The target is a nucleotide-binding universal stress UspA family protein from Actinokineospora auranticolor.

Target sequence: MGVPGAKDGVAVVVVGIDGSQSAMNAFAWATGLARREQARLVLVFVEALTNPAYWTGVSVAGAQEAAAAYVDELRLDATRYLDPIGVPWDVVHLRGDPARGLESVAEEVAADCVVIGRSHHGGRVARSLIAEAARPVVVVP

Starting minibinder sequence: MQRRVPAGDYTAGFMVDPNSFDNSPYYAGVILDNETGAIVDDADTDAPDASPLVDEIVDRLDGLDADEARDAFEALVEEYAR

Modelled complex:
Amino acid sequence: MGVPGAKDGVAVVVVGIDGSQSAMNAFAWATGLARREQARLVLVFVEALTNPAYWTGVSVAGAQEAAAAYVDELRLDATRYLDPIGVPWDVVHLRGDPARGLESVAEEVAADCVVIGRSHHGGRVARSLIAEAARPVVVVP
Amino acid sequence: MQRRVPAGDYTAGFMVDPNSFDNSPYYAGVILDNETGAIVDDADTDAPDASPLVDEIVDRLDGLDADEARDAFEALVEEYAR
Repeated sequence: MGVPGAKDGVAVVVVGIDGSQSAMNAFAWATGLARREQARLVLVFVEALTNPAYWTGVSVAGAQEAAAAYVDELRLDATRYLDPIGVPWDVVHLRGDPARGLESVAEEVAADCVVIGRSHHGGRVARSLIAEAARPVVVVP
Repeated sequence: MQRRVPAGDYTAGFMVDPNSFDNSPYYAGVILDNETGAIVDDADTDAPDASPLVDEIVDRLDGLDADEARDAFEALVEEYAR
């Protein structure tokens, strides 16, 4: 018998990013896991309509431009922090329901786990993902 | 794309994104503080029946007329459907 499951363990980690401190804690935790497992880290930002930018008097186009700028900064941060430690990464930007968006990306990339902060979108995402878990979910305080 | 319904010191806001990542509509409801402009509460859904979203906002905001909120949300949905 050869080594069954040469891809055993963790090859792809999805982490949800929403700009909160717990999402940054989740990012740090997921980075450590990805480095130790030599896994790829997929950062997922789901742009939700409950984001204050949609309600502060700017146009929808303006709110979408702000979200795109945030995603650009996220890519710069990933370059700065992940490239030096050899963690391959991608950033995915979606617009819609955060829990469904995270699940959709996780399925597409065959993620071994999904990492999110406990307060990601007010805790709604953690509760939704746990209720319908298709793969391990790590909730980081 | 937005509908707003005042309720005293607060305003209920509803919004739809017809072009979410999977081409299904995505709905959000917020409660805005009229003095600060800040969102003090929110809910969202991509469920085919989005009426629970309106119910949730009506339940959370004293003084919001339930019929007015539902009418505003229905108008938003109908505008999107065109």

All structures and binding effects here are computed estimates that still need confirming by experiment.

## Round 1: Phe14Ser

The binder's Phe14, on its second strand, only grazes the target's Trp55. Does Phe14Ser make for a better or a worse binder?

Result: A worse one, by prediction. The variant cannot be placed on the target with confidence, so its contacts offer no explanation. The large ring may help support the binder's own fold. The starting design remains the template, the best design so far.

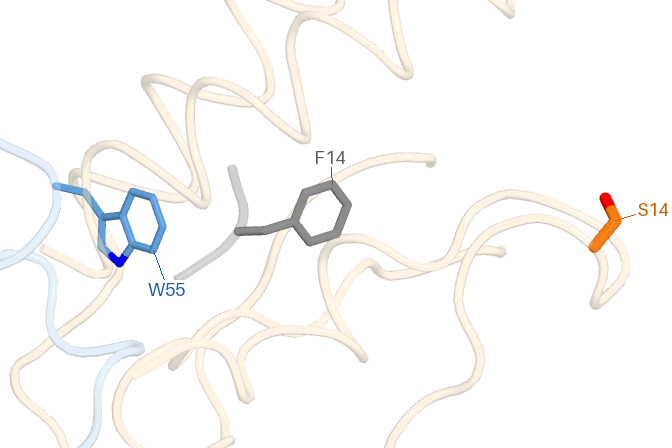
Phe14Ser laid onto the template's pose, with the old side chain in gray, the new one in orange and the target's Trp55 in blue. Throughout, dashed lines are the polar contacts of just the one model drawn; the text goes by what most predictions agree on, which may be fewer bonds.

## Round 2: Ser20Thr

Ser20 sits in a binder loop, brushing the target's Arg95 and Gly96. What happens to affinity with Ser20Thr?

Result: Predicted affinity holds steady. Threonine rests against the target's Gly96, but its extra methyl group seems to add little by itself. The template is unchanged.

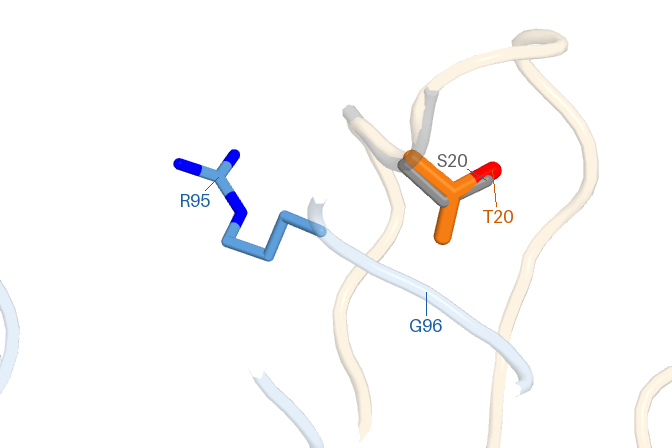
Ser20Thr beside the target's Arg95 and Gly96.

## Round 3: Asp17Glu and Ser20Thr

On the binder's second strand, Asp17 touches the target's Leu49 and forms a salt bridge with its Arg95, a residue that Ser20 only brushes. Do Asp17Glu and Ser20Thr together make a better binder?

Result: Yes, a far better one is predicted, and both mutations enter the template. Glu17 keeps the Leu49 contact but gives up the salt bridge. Thr20 now lies against Arg95 and hydrogen-bonds to its backbone, while the binder's Asn19 bonds to the backbone of the target's Asp97. The binder's Gln2 and Phe21 lose their hydrogen bonds to the target backbone.

Since Ser20Thr alone changes little, Asp17Glu appears to matter, either by itself or in partnership. It may let the neighboring loop settle into a better fit.

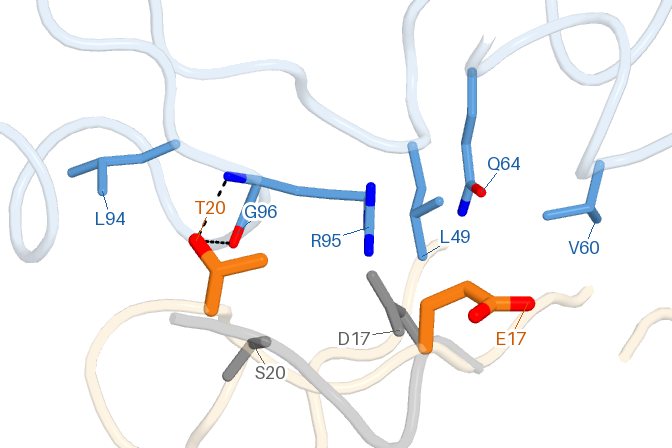
Asp17Glu and Ser20Thr with target residues including Leu49, Arg95 and Gly96.

## Round 4: Tyr26Met

Tyr26, on the binder's third strand, nestles against the target's Ala48, Leu49, Gly96 and Asp97. Does Tyr26Met affect binding?

Result: It seems to: modelled binding weakens. Methionine keeps these contacts except for Ala48, and the binder's Asp44 slips off the target's Thr50. A flat, rigid ring may suit these target loops better than a flexible chain. Tyr26 stays.

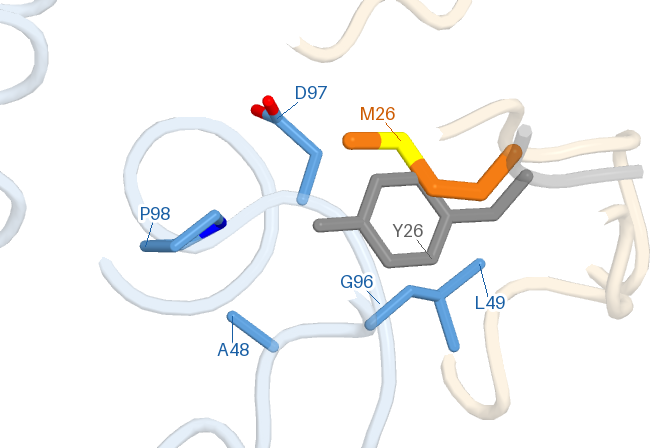
Tyr26Met among the target's Ala48, Leu49, Gly96 and Asp97.

## Round 5: Met15Glu

From the binder's second strand, Met15 reaches the target's Leu49, Tyr54 and Trp55. Is Met15Glu likely to harm binding?

Result: Yes, the predicted harm is large. Glutamate still meets Leu49 and Trp55 but loses Tyr54. The likely problem is the cost of stripping water from a charged group to press it into a hydrophobic patch. The template keeps Met15.

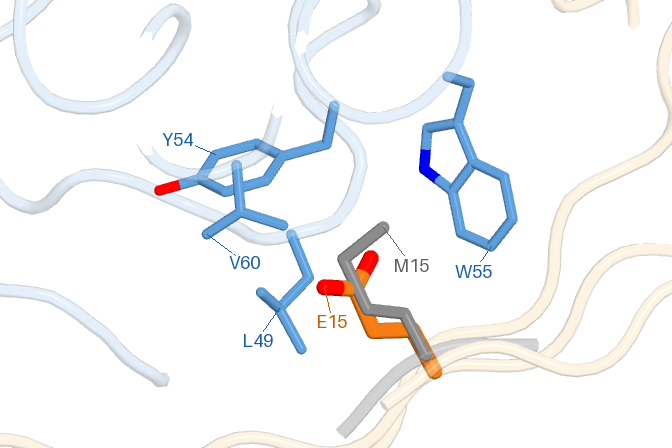
Met15Glu with the target's Leu49, Tyr54, Trp55 and Val60.

## Round 6: Arg4Trp and Pro18Gln

In the template, Arg4 on the first strand hydrogen-bonds to the backbone of the target's Trp55, and Pro18 on the second skims the target's Arg95. Do Arg4Trp and Pro18Gln leave the binder better or worse?

Result: Far worse, as computed, and neither is kept. Trp4 leans on Trp55 without the hydrogen bond, while Gln18 hardly engages Arg95. Losing that bond or proline's rigidity could be responsible, and this round cannot separate them.

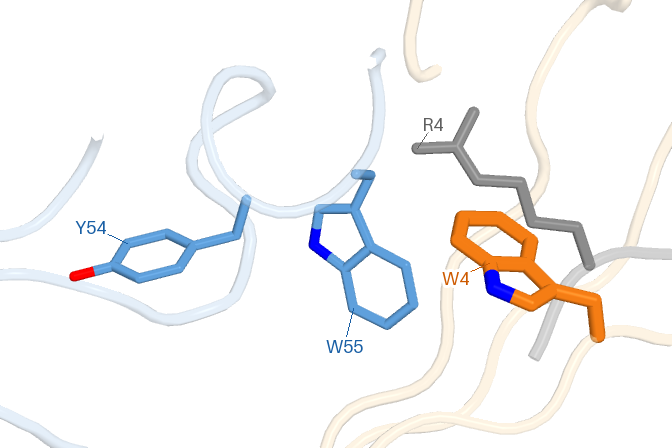
Arg4Trp near the target's Tyr54 and Trp55.

## Round 7: Tyr26His

The binder's Tyr26 spans Ala48 and Leu49 on one target loop and Gly96 and Asp97 on another. What happens to affinity with Tyr26His?

Result: Computed affinity stays about level, and the template keeps tyrosine. Histidine loses the Ala48 contact and the binder's Asp44 leaves the target's Thr50, just as with methionine. Those losses therefore cannot explain the difference between the variants, which suggests that an aromatic ring is what counts.

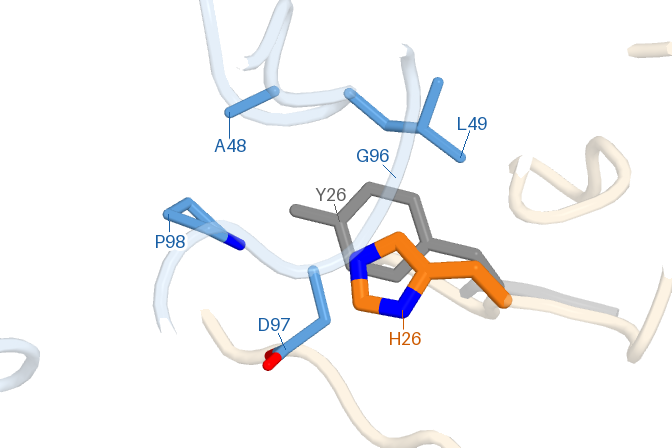
Tyr26His among the target's Ala48, Leu49, Gly96 and Asp97.

## Round 8: Arg4Glu and Asp44Ser

The binder's Arg4 bonds to the target backbone at Trp55. Asp44, on the binder's fourth strand, touches the target's Thr50 and pairs with its Arg124, though close to its like-charged Asp97. Do Arg4Glu and Asp44Ser improve the binder?

Result: No, it is predicted to be worse, so both are dropped. Glu4 has no lasting contact with the target, and Ser44 only brushes the old partners. Any relief from charge repulsion seems outweighed by the lost salt bridge, the lost hydrogen bond or both.

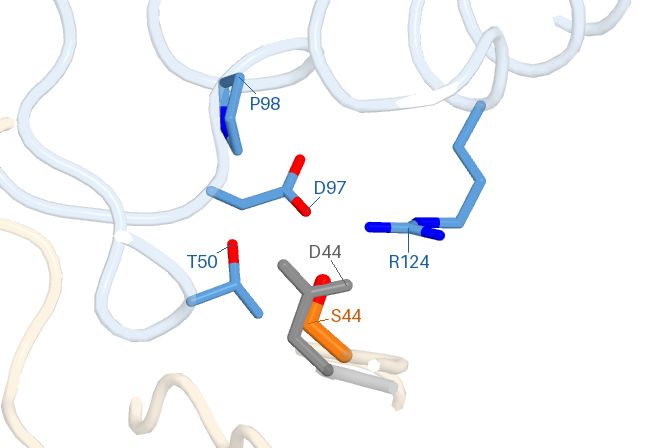
Asp44Ser with the target's Thr50, Asp97 and Arg124.

## Round 9: Asn19Gly

Asn19, at the end of the binder's second strand, hydrogen-bonds to the backbone of the target's Asp97. Is Asn19Gly likely to hurt binding?

Result: Yes, it is expected to hurt. Glycine loses the bond and only skims the target's Arg95, and it may also loosen the adjoining loop. New contacts from the binder's Glu17 and Tyr26 apparently fail to compensate. Asn19 stays.

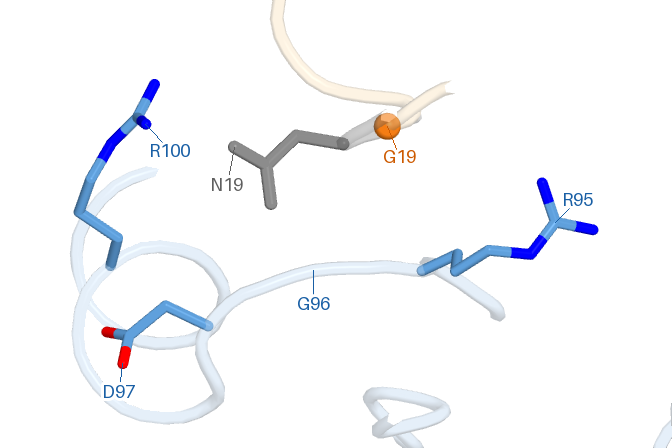
Asn19Gly near the target's Arg95, Gly96, Asp97 and Arg100.

## Round 10: Ala28Leu and Asp42Glu

Ala28, on the binder's third strand, touches the target's Leu49. Asp42, on the fourth, meets the target's Thr50 and forms a salt bridge with its Arg124. Do Ala28Leu and Asp42Glu change binding?

Result: They seem to: predicted binding weakens, and the template stands. Leu28 additionally reaches the target's Thr50 and Trp55, and Glu42 keeps aspartate's partners, but the binder's Tyr26, Ile39 and Asp44 each lose some packing. One or both larger side chains may push the surrounding surfaces apart.

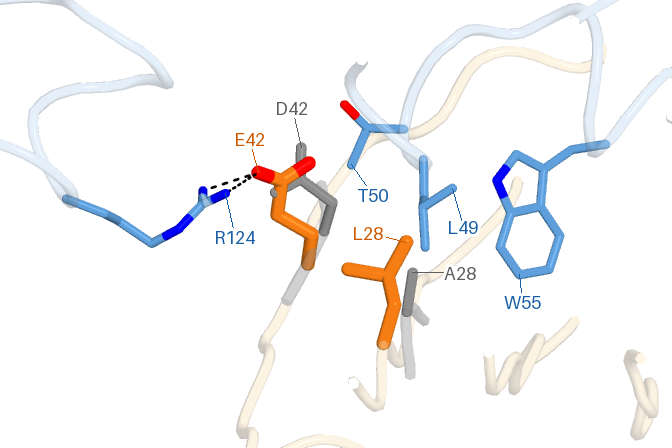
Ala28Leu and Asp42Glu with the target's Leu49, Thr50, Trp55 and Arg124.

## Round 11: Val5Ile

Val5, on the binder's first strand, has no consistent contact with the target. Does Val5Ile give a better or a worse binder?

Result: A better one, by prediction, and Ile5 joins the template. It makes no consistent contact either, so the interface does not explain the gain. Improved packing within the binder is one possibility.

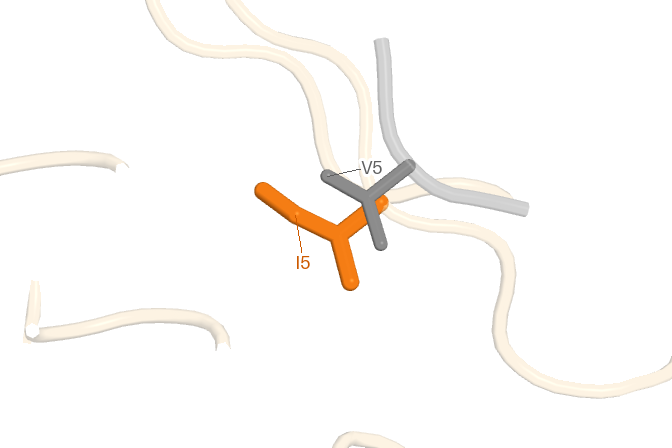
Val5Ile, with no target residue close enough to show.

## Round 12: Asp46Glu

Asp46, in a binder loop, lies against the target's Asp97 and Arg100, sharing the charge of the former and forming a salt bridge with the latter. What does Asp46Glu do to affinity?

Result: Predicted affinity falls sharply. Glutamate touches both residues but loses the salt bridge, and the binder's Tyr26 loses a hydrogen bond to the backbone of the target's Leu49. The longer side chain probably keeps the repulsion while missing the attraction. Asp46 stays.

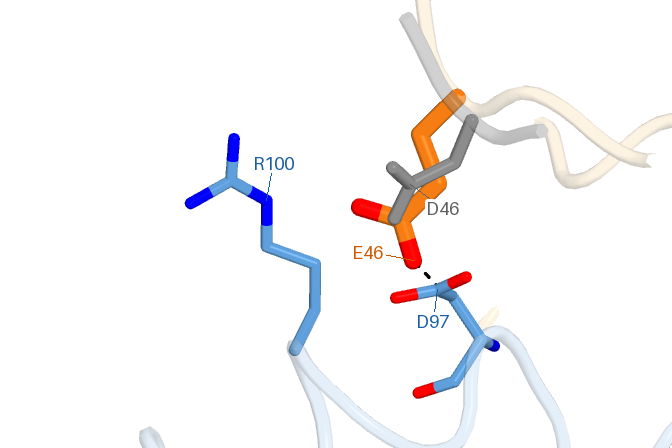
Asp46Glu beside the target's Asp97 and Arg100.

## Round 13: Glu17Asp and Tyr26His

The binder's Glu17 and Tyr26 both touch the target's Leu49. Tyr26 also bonds to that residue's backbone and covers the target's Ala48, Gly96 and Asp97. Do Glu17Asp and Tyr26His make a better binder?

Result: No, a far worse one is predicted, and neither is kept. His26 loses Leu49. Asp17 regains its salt bridge to the target's Arg95, but the binder's Asn19 and Thr20 lose the hydrogen bonds gained in round 3. Because an earlier template tolerates histidine, suspicion falls mainly on Glu17Asp, though it is not tested alone.

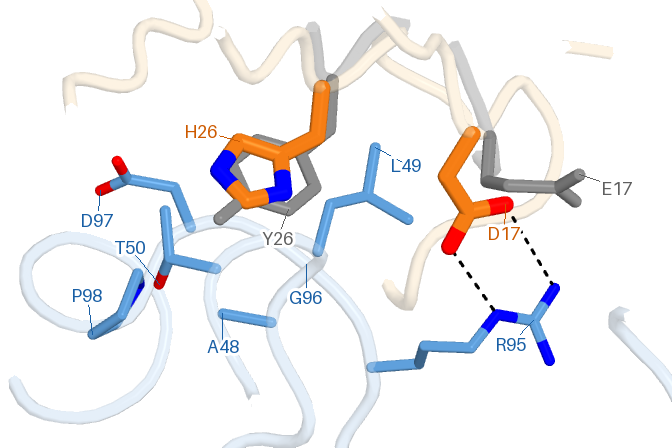
Glu17Asp and Tyr26His with target residues including Leu49, Arg95 and Asp97.

## Round 14: Val30Tyr and Asp46Tyr

Val30, on the binder's third strand, rests on the target's Trp55, while the binder's Asp46 sits against the target's Asp97 and pairs with its Arg100. Do Val30Tyr and Asp46Tyr affect binding?

Result: They appear to: modelled binding weakens greatly, so the template is unchanged. Tyr30 still meets Trp55, but Tyr46 keeps only Asp97, and the binder's Tyr26 and Ala28 lose contacts. The missing salt bridge, crowding by the larger rings or both could be to blame.

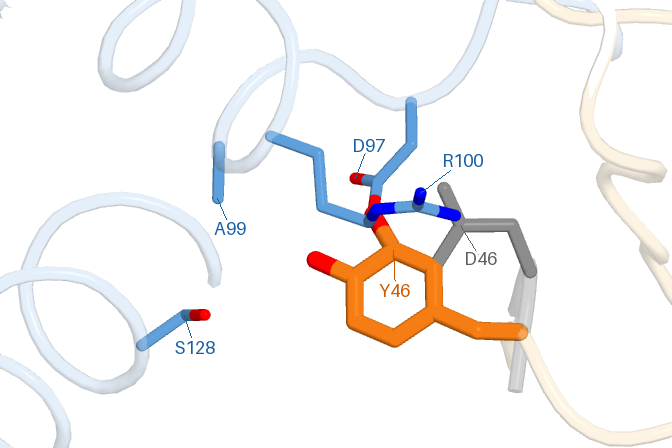
Asp46Tyr with the target's Asp97, Ala99, Arg100 and Ser128.

## Round 15: Asp46Ala

The charge on the binder's Asp46 faces both attraction from the target's Arg100 and repulsion from its Asp97. Is Asp46Ala likely to be harmful?

Result: Yes, binding is predicted to suffer. Alanine touches both residues and its backbone hydrogen-bonds to Arg100, but the salt bridge is gone. That attraction seems worth more than the repulsion costs, and Asp46 remains.

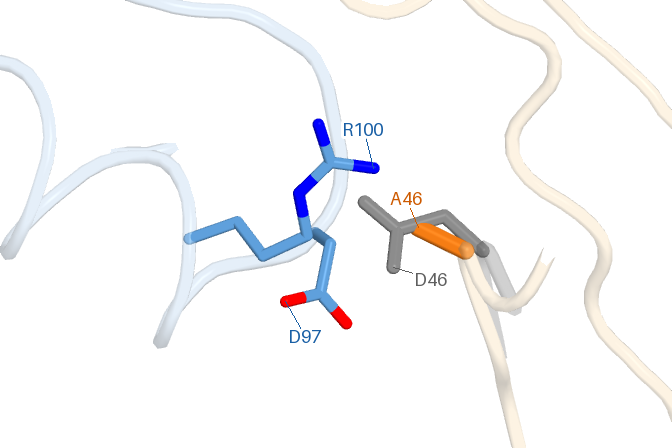
Asp46Ala beside the target's Asp97 and Arg100.

## Round 16: Gly37Thr and Leu61Phe

Gly37 and Leu61 lie in binder loops, and neither holds a contact with the target. Is the binder better or worse with Gly37Thr and Leu61Phe?

Result: Better, as computed, and both join the template. Thr37 just grazes the target's Thr56, Phe61 stays out of the interface, and the binder's Met15 now also reaches the target's Val60. A subtle adjustment of the fold could be at work, but neither mutation can be credited alone.

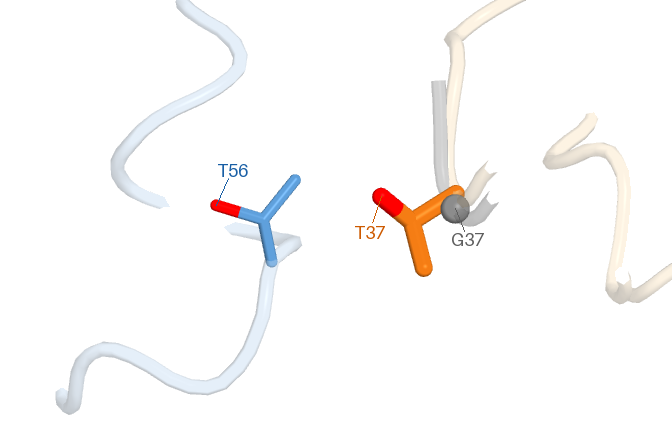
Gly37Thr near the target's Thr56.

## Round 17: Met15Leu and Phe21Tyr

The binder's Met15 contacts the target's Leu49, Tyr54, Trp55 and Val60. Phe21, in a binder loop, lies on the target's Leu94, Arg100, Gly101 and Ser104. What happens to affinity with Met15Leu and Phe21Tyr?

Result: Predicted affinity falls, and both are dropped. Leu15 misses Val60. Tyr21 leaves Leu94 and Ser104, instead touching the target's Gly96 and bonding to its backbone at Asp97. Leucine's shorter reach or the displaced ring may account for the loss.

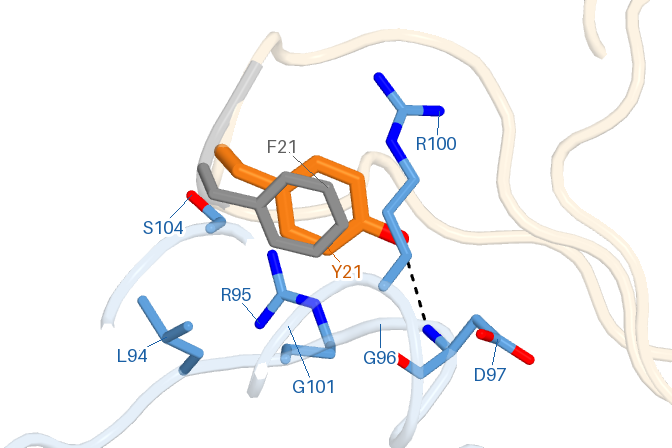
Phe21Tyr with target residues including Leu94, Asp97, Arg100 and Ser104.

## The final design

The best design carries Val5Ile, Asp17Glu, Ser20Thr, Gly37Thr and Leu61Phe. It is predicted to bind far better than the starting design, with a confidently modelled interface.

Final sequence: MQRRIPAGDYTAGFMVEPNTFDNSPYYAGVILDNETTAIVDDADTDAPDASPLVDEIVDRFDGLDADEARDAFEALVEEYAR

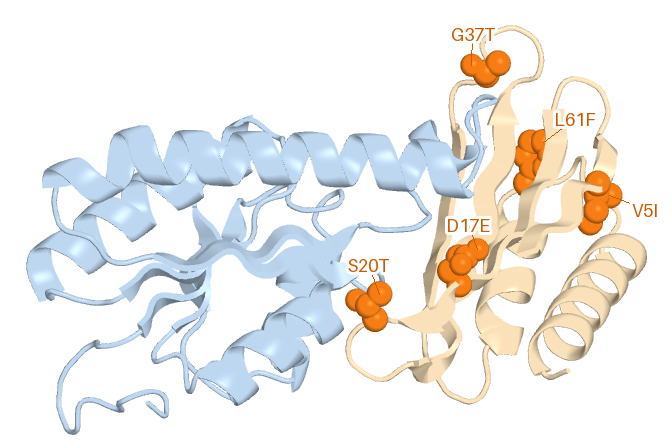
The final complex, with the target in pale blue, the binder in pale orange and the mutated side chains as orange spheres.

## What this target wants

The predictions favor a nonpolar surface over the target's Leu49, Tyr54 and Trp55, supplied by the binder's Met15, Ala28, Val30, Leu32 and Ile39. Along the target's Arg95 to Asp97, they favor hydrogen bonds to the backbone from the binder's Asn19 and Thr20, which appear with glutamate at position 17. Nearby, binder position 26 does best with an aromatic ring, and Phe21 covers the adjacent target helix.

The target's Arg100 and Arg124 are met by the binder's Asp22, Asp42, Asp44 and Asp46, and at position 46 aspartate's short length seems as important as its charge. The binder's Arg4 adds a hydrogen bond to the target backbone, and changes outside the main interface can help too.

The predictions argue against a negative charge at binder position 15, serine at 14, glycine at 19, methionine at 26 and every tested replacement of Asp46. Paired mutations also suggest caution about replacing Arg4 or adding bulk at positions 28 and 30.